Side-chain changes in a nanobody designed against a phage tail assembly protein

The starting design is a 123-residue nanobody modelled with all three CDR loops resting on its target, a phage tail assembly protein from Anaerovibrio slackiae, or possibly one domain of it. All structures and binding effects described here are computed, and only experiment could confirm them.

Target sequence: MPEAVNGADEKANCVVIHLEKPLANGIDTLTLDFDRVNGYTLTLIEKAARKEDRELLTPALSNIYHAMVAAKAAGMHYDAILKLSGKDFTAVCLKVQHFLLG

Starting nanobody: QVQLVESGGGLVQAGGSLRLSCAASGATLSDYAMTWFRQAPGKEREFVAAVSWNGIYTTYLPSVKGRFTISRDNAKNTVYLQMSSLKPEDTAVYYCGGSLLFISFKEENIDYWGQGTQVTVSS

A model of the two together, with the target as the first chain:
């Protein structure tokens, strides 16, 4: 079956990103369900991001923090987000920033 | 309060199979990434397998990949580890753990632990 799900599973806080380079399982889209991210999980993510880089002054602006928010929303480890192509990673981070600031 | 109870361990011959279960009470497992760790005598606890809260992402210790399968059944509030082609080096106490954020390879990032179930693989 095709792995692309453009628009078919859309929710109010669900964003679909079409990946330039498919994931290891062959899926070429990344679905970010931001309904899975609330203030409590963002607080935990800030703590986790500081564990990765204790010198972070503003974790909410860092790429590692954005990767962690995306990972929570997508249901994967944030290392998988960090390993996306530069273009795909940037697209993901922009969607996360839009969700956070928006 | 969250309680995790592992079961399904036991003694099995090399080449055999076991299915471990991890049942939760006090929490809905679909809110958690679930991980299996194991600890052999005299060794540190090591990551074995994990599954994300939505079931889409799984990852495995390289030495068990292709032999072990992690899965979850949200209707039963349970996560499983199907182990096949078991080897003596798989002998350990197996623990399930839950993490509220995402899959974690490190025991320090696990929010809740079970008590463990013994798996012994004889040659």
């Amino acid at each position: 079956m095709p792995e692309a799900v453009n628009g078919a599973d859309e929710k109010a806080n669900c964003v679909v990103i079409h990946l330039e380079k498919p994931l290891a399982n062959g899926i070429d889209t990344l679905t970010l369900d931001f309904d899975r991210v609330n203030g409590y999980t963002l607080t935990l993510i800030e703590k986790a991001a500081r564990k990765e880089d204790r010198e972070l002054l503003t974790p909410a602006l860092s790429n590692i923090y954005h990767a962690m928010v995306a990972a929570k929303a997508a249901g994967m480890h944030y290392d998988a987000i960090l390993k996306l192509s530069g273009k795909d990673f940037t697209a993901v981070c922009l969607k996360v920033q839009h969700f956070l600031l928006g | 309060q969250v309680q995790l109870v592992e079961s399904g361990g036991g003694l099995v011959q090399a080449g055999g199979s076991l299915r471990l279960s991890c049942a939760a009470s006090g929490a809905t497992l679909s809110d958690y990434a679930m991980t299996w760790f194991r600890q052999a005598p005299g060794k540190e606890r090591e990551f074995v397998a994990a599954v994300s809260w939505n079931g889409i992402y799984t990852t495995y210790l390289p030495s068990v990949k292709g032999r072990f399968t992690i899965s979850r059944d949200n209707a039963k509030n349970t996560v499983y580890l199907q182990m096949s082609s078991l080897k003596p080096e798989d002998t350990a106490v197996y623990y399930c753990g839950g993490s509220l954020l995402f899959i974690s390879f490190k025991e320090e990032n696990i929010d809740y632990w079970g008590q463990g179930t013994q798996v012994t693989v004889s040659s």

Numbering is sequential along each chain, without an antibody scheme. In CDR1, S30 and D31 engage target R36. In CDR2, S52, W53, N54 and Y57 gather around target residues K72 to M76, where a helix runs into a loop. In CDR3, L100 and L101 cover the target's helical Y40, L44 and I45, while F102 and F105 meet at target H77. Every mutation is in the nanobody, and each variant is built on and compared with the current lead, initially this design.

The first variant combines L100F and N109D in CDR3. L100 packs against target Y40 and L44 and hydrogen bonds to K72 through its backbone, while N109 only grazes target K51. The pair is expected to enhance affinity and becomes the current lead. F100 extends the packing to target T41 and K72, and D109 forms a salt bridge with K51. Broader coverage and charge pairing could both contribute.

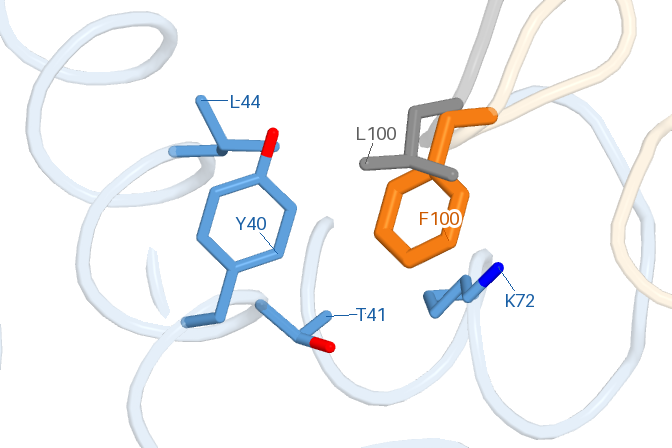
L100F beside target Y40, T41, L44 and K72, with the old side chain gray, the new one orange and target residues blue. Each close-up shows one of several predicted models, with close polar atoms joined by dashes; the description keeps to bonds found in a majority of the models.

Next, F100Y adds a hydroxyl to that ring, and I103V shortens a CDR3 residue that brushes target G75, M76 and H77. Predicted affinity is about the same, so the current lead stays. Y100 keeps the packing and hydrogen bonds to target T41, while V103 remains peripheral.

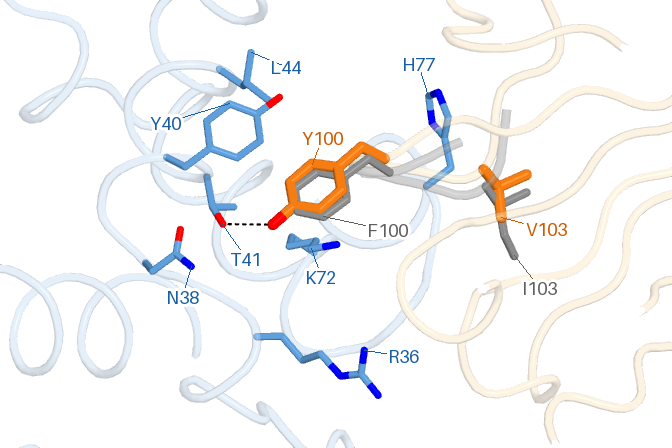
F100Y and I103V with target Y40, T41, L44, K72 and H77.

F102Y alters a CDR3 ring lying against target M68, A71, K72, H77 and Y78. The variant is predicted to bind far more weakly and is discarded. No reliable binding arrangement emerges, but one possibility is that the site has neither room nor a partner for a buried hydroxyl.

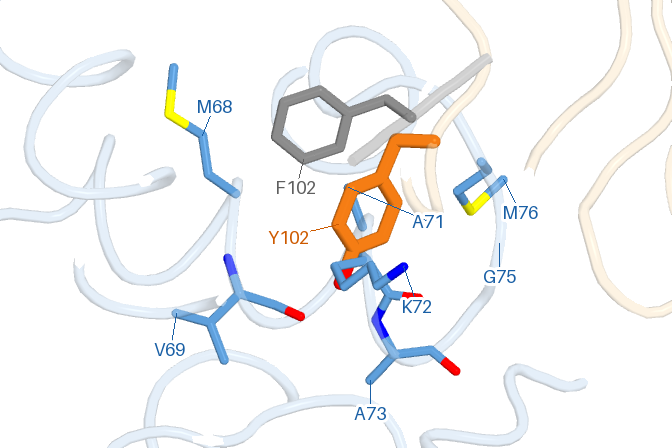
F102Y laid onto the earlier design's pose, near target M68, A71 and K72.

F100Y then appears alone, again changing the ring on target Y40, T41, L44 and K72. Expected affinity is essentially unchanged, and F100 is retained. The hydrogen bond to T41 returns, perhaps only repaying the cost of taking the hydroxyl out of water. Comparison with the earlier pair suggests that I103V also matters little.

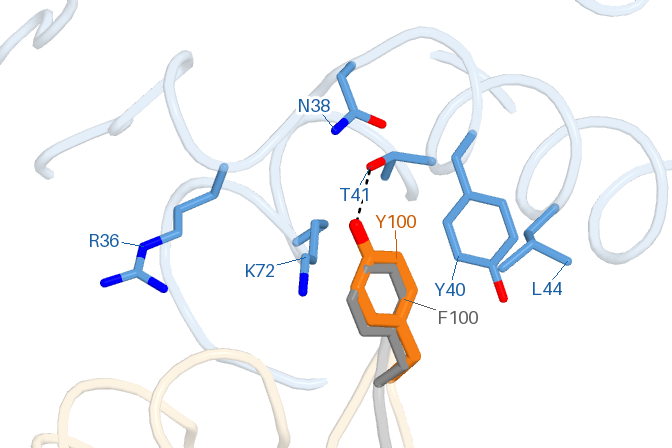
F100Y among target Y40, T41, L44 and K72.

F100H and L101V change that same ring and its neighbour, which rests on target L44 and I45. Together they are expected to reduce affinity sharply and are dropped. The complex cannot be modelled with confidence. A more polar ring and a shorter side chain may both cover this hydrophobic surface poorly.

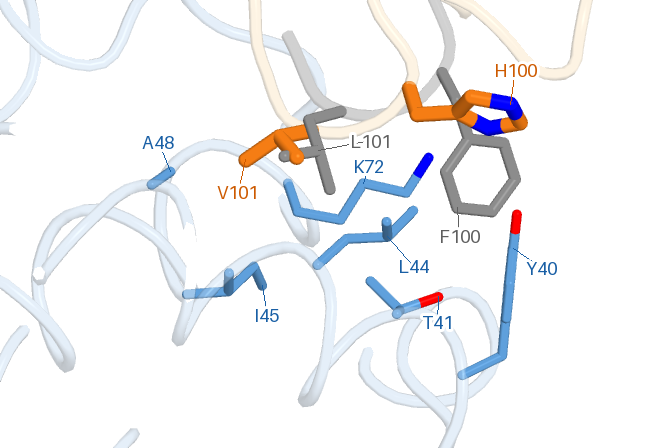
F100H and L101V facing target Y40, T41, L44 and I45.

L101E replaces the leucine on target L44 and I45 with glutamate. Much weaker binding is predicted, and leucine stays. No dependable pose is found. Placing a carboxylate against hydrocarbon side chains would probably cost it its hydration without supplying a partner.

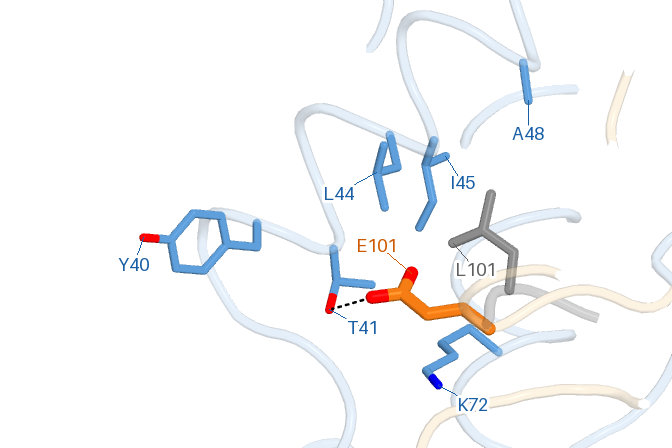
L101E near target L44 and I45.

In CDR2, S52G removes a side chain that lies against target G75. This variant is predicted to bind more tightly and becomes the current lead. G52 scarcely reaches G75, but nanobody I103 now packs against target M76 and H77. Removing the serine may let the loops settle more closely around the target.

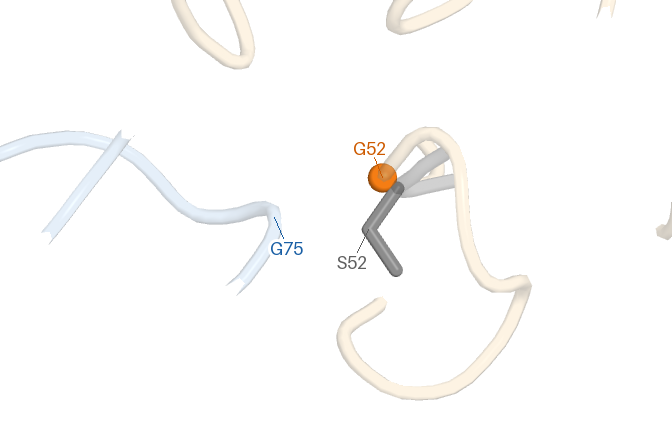
S52G opposite target G75.

L101Y and F102M exchange the leucine on target L44 and I45 and the ring on target M68, A71, K72, H77 and Y78. The combination is expected to reduce affinity greatly and is set aside. Y101 trades I45 for A48, and M102 moves toward G75 and M76, forming a backbone hydrogen bond with Y78. Nanobody D31 gains a backbone bond to target K72, but I103 loses target M76. The rearranged CDR3 seems to fit less well, though either mutation could be responsible.

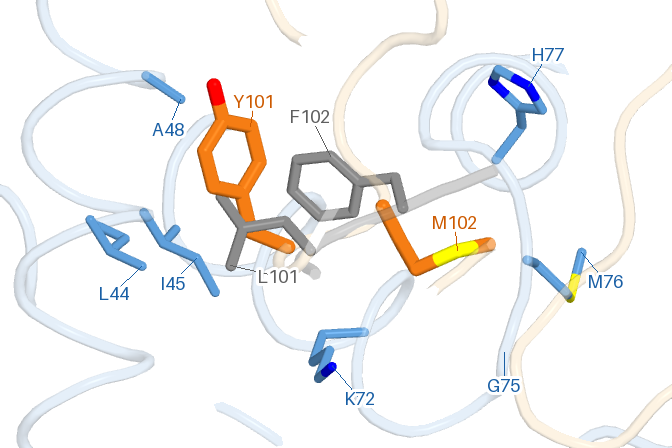
L101Y and F102M with target L44, I45, A48, K72, G75 and M76.

G52L adds bulk where glycine skims target G75, and F105L changes a CDR3 ring on target H77. The variant is predicted to bind much more weakly and is not kept. L52 reaches target M76 and H77, L105 has no stable contact, and the nanobody shifts. New contacts form elsewhere, but S30 and D31 lose their bonds to target R36. Crowding at position 52 plausibly displaces the binder, although that mutation is not tested alone.

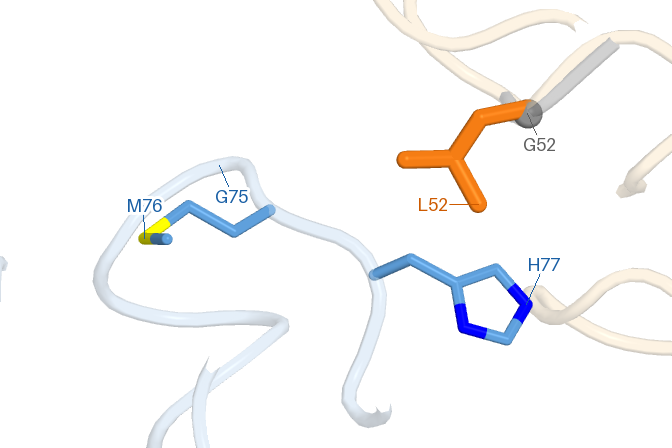
G52L with target G75, M76 and H77, the old binder laid onto the new pose.

S99L changes a CDR3 residue with no lasting target contact. It is expected to enhance affinity and joins the current lead. L99 also stays clear of the target, so the effect is presumably indirect, perhaps through loop shape. Nanobody Y57 gains target H77 and A80, and D31 gains a backbone bond to K72, while F102 leaves target M68, A71 and K72.

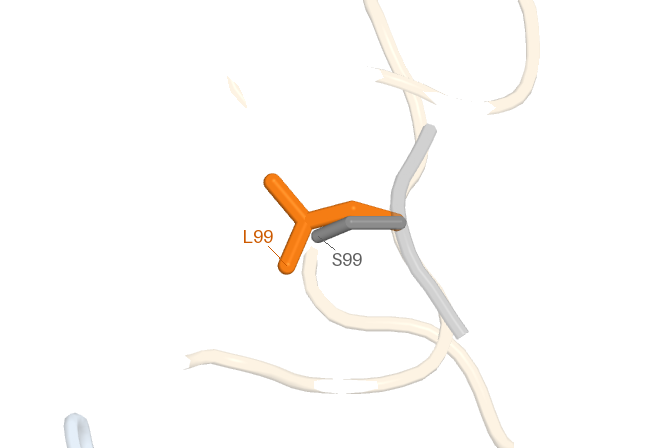
S99L, with no target residue close enough to be drawn.

L29I, I56Y and F105L span the three loops. L29 has no persistent target contact, I56 lightly touches target I27, and F105 rests on target H77. Tighter binding is predicted, and all three are carried forward. I29 remains away from the target and L105 keeps H77, while Y56 packs on I27 and hydrogen bonds to the backbone of target T29 in a strand. Tyrosine's reach offers the most visible explanation, but its share cannot be separated.

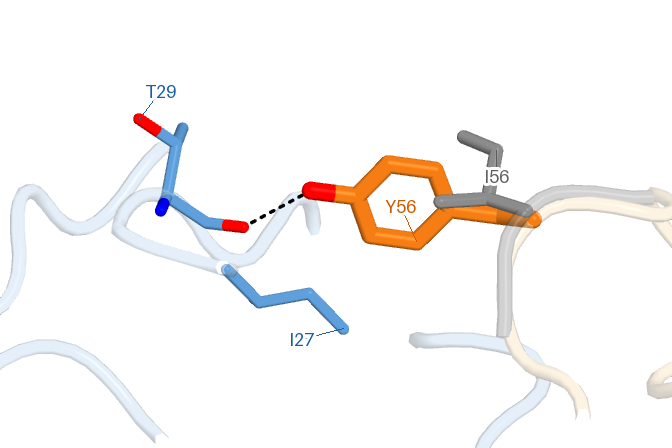
I56Y beside target I27 and T29.

N54Y, Y57I and F102L follow. N54 hydrogen bonds to the backbone of target A74, Y57 covers target I27, M76, H77 and A80, and F102 now lies on target M76 and H77 with a backbone bond to Y78. The set is expected to reduce affinity severely and is rejected. No trustworthy pose remains to explain why, though losing a compact polar group and two fitted rings could be costly.

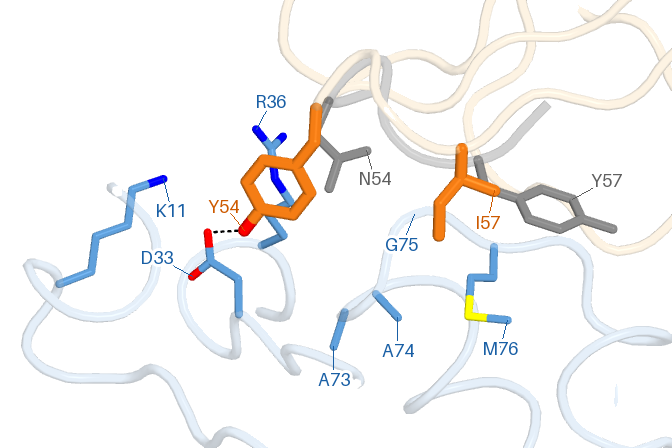
N54Y and Y57I near target R36, A74, G75 and M76.

F100H and L101Y revisit the ring on target Y40, T41, L44 and K72 and the leucine on L44 and I45. Predicted binding is far weaker, leaving the current lead in place. Y101 spreads onto T41 and K72, while H100 retains only a glancing contact with K72. The larger neighbour may take space that position 100 needs, and histidine may itself suit the patch poorly.

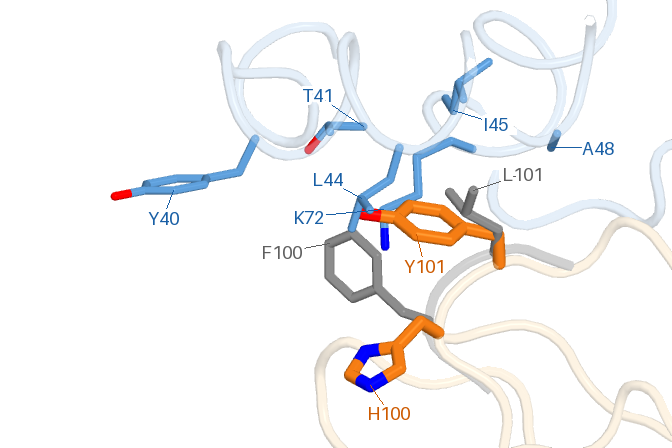
F100H and L101Y with target Y40, T41, L44, I45 and K72.

Y56P replaces the tyrosine on target I27 and T29, while L101F enlarges the leucine on target L44 and I45. This variant is predicted to bind much more weakly and is abandoned. Its placement is too uncertain to read contacts from. Proline cannot supply the tyrosine's hydrogen bond and may distort CDR2, while phenylalanine may crowd CDR3.

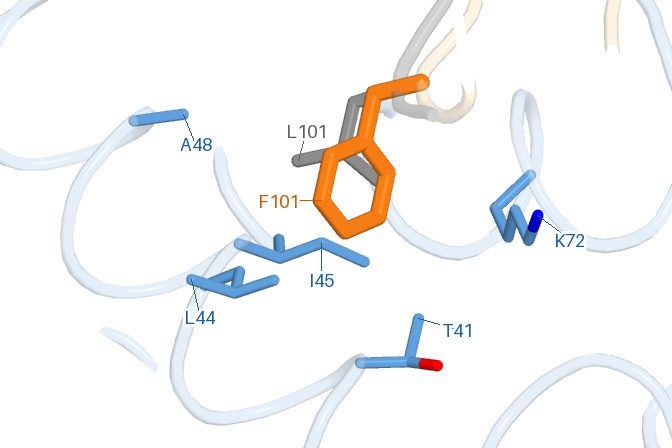
L101F facing target T41, L44, I45 and K72.

S30R and D31S accompany L101F in another variant. S30 bonds to target R36 through its backbone, D31 forms a salt bridge with R36 and a backbone bond to K72, and L101 sits on target L44 and I45. The mutations are expected to reduce affinity substantially, and none is retained. The backbone bonds survive, but R30 brings positive charge beside R36, and S31 offers a hydrogen bond in place of the salt bridge. F101 gains target T41 and K72 as F100 loses Y40 and L44. Poorer electrostatics and competition between rings are both plausible causes.

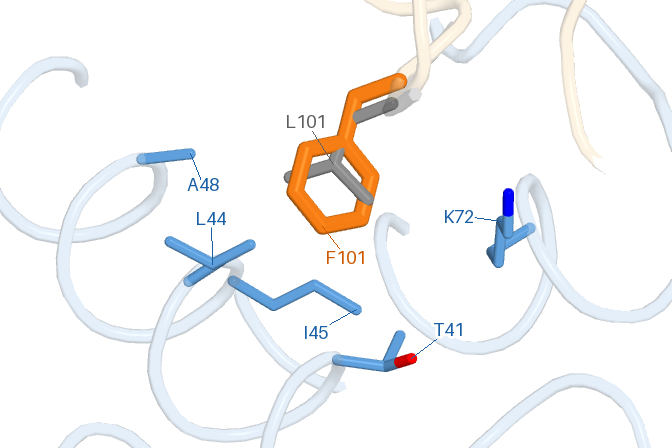
L101F among target T41, L44, I45 and K72.

N54E, Y56E and L105V alter the residues contacting target A74, the I27 and T29 pair, and H77, respectively. A large drop in affinity is predicted, so the current lead stands. E54 loses the A74 bond and only approaches target R36, E56 disengages, and V105 hardly reaches H77. Nanobody W53 trades target D33 for K72. The new charges apparently find no partners to offset what is lost.

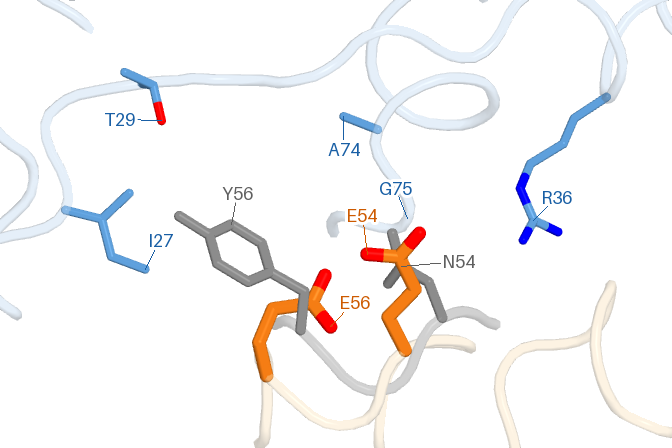
N54E and Y56E with target I27, T29, R36 and A74.

Y57S, L105Y and D109H change the ring spanning target I27, M76, H77 and A80, the leucine on H77, and the salt bridge to target K51. The variant is predicted to bind far more weakly and is not adopted. Y105 keeps H77, but S57 holds only M76 and H109 detaches. Nanobody Y56 also loses its bond to target T29, and F100 loses Y40. Reduced packing and the missing charge pair probably both matter.

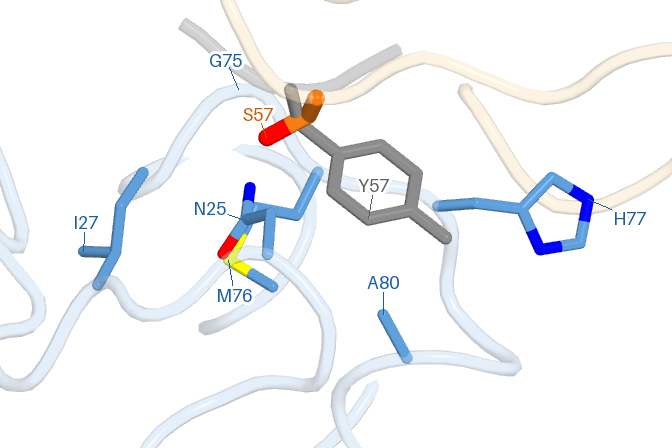
Y57S near target I27, M76, H77 and A80.

Y57P alone replaces the same ring on target I27, M76, H77 and A80. It is expected to reduce affinity steeply, and tyrosine remains. P57 touches only M76. Nanobody W53 packs on target K72 but loses its bond to that backbone and its contact with D33, while Y56 loses its T29 bond. As with serine, the pattern suggests that the ring supports neighbouring contacts, and proline may also strain the loop.

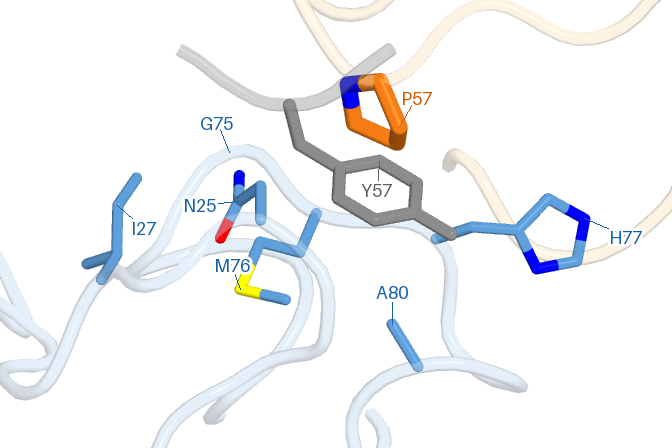
Y57P beside target I27, M76, H77 and A80.

The best design overall carries L29I, S52G, I56Y, S99L, L100F, F105L and N109D. It is predicted to bind far more tightly than the starting nanobody, with a confidently modelled interface.

Final nanobody: QVQLVESGGGLVQAGGSLRLSCAASGATISDYAMTWFRQAPGKEREFVAAVGWNGYYTTYLPSVKGRFTISRDNAKNTVYLQMSSLKPEDTAVYYCGGLFLFISLKEEDIDYWGQGTQVTVSS

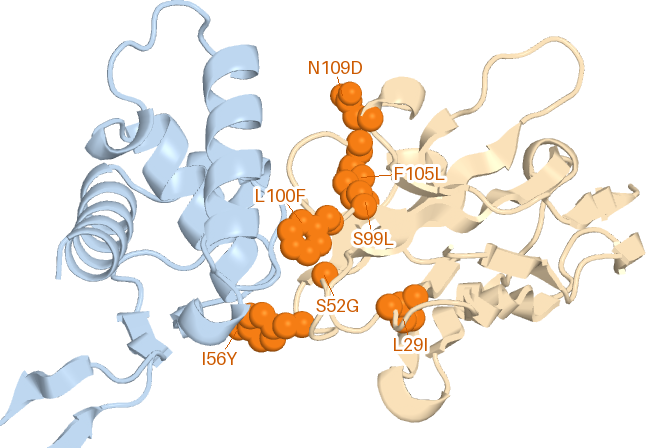
The final complex, with the target pale blue, the binder pale orange and side chains that differ from the start as orange spheres.

Against this target, the predictions favor a hydrophobic CDR3 flanked by polar anchors. The helical patch of target Y40, T41, L44 and I45 suits phenylalanine or tyrosine at nanobody position 100, with leucine at 101. Around target M68 and M76 to Y78, the preferred arrangement is F102, I103 and L105. CDR2 does best with glycine at 52, W53 and N54 bonding to the target's backbone, and tyrosines at 56 and 57 covering target I27. Leucine at 99 appears to help indirectly. Aspartates at 31 and 109 complement target R36 and K51.

The clearest changes to avoid, each tested alone, are charge at nanobody position 101, a hydroxyl on the ring at 102 and proline at 57. Combined mutations also argue, less directly, against bulk at 52, histidine at 100, valine or aromatic rings at 101, glutamates at 54 and 56, and positive charge beside target R36.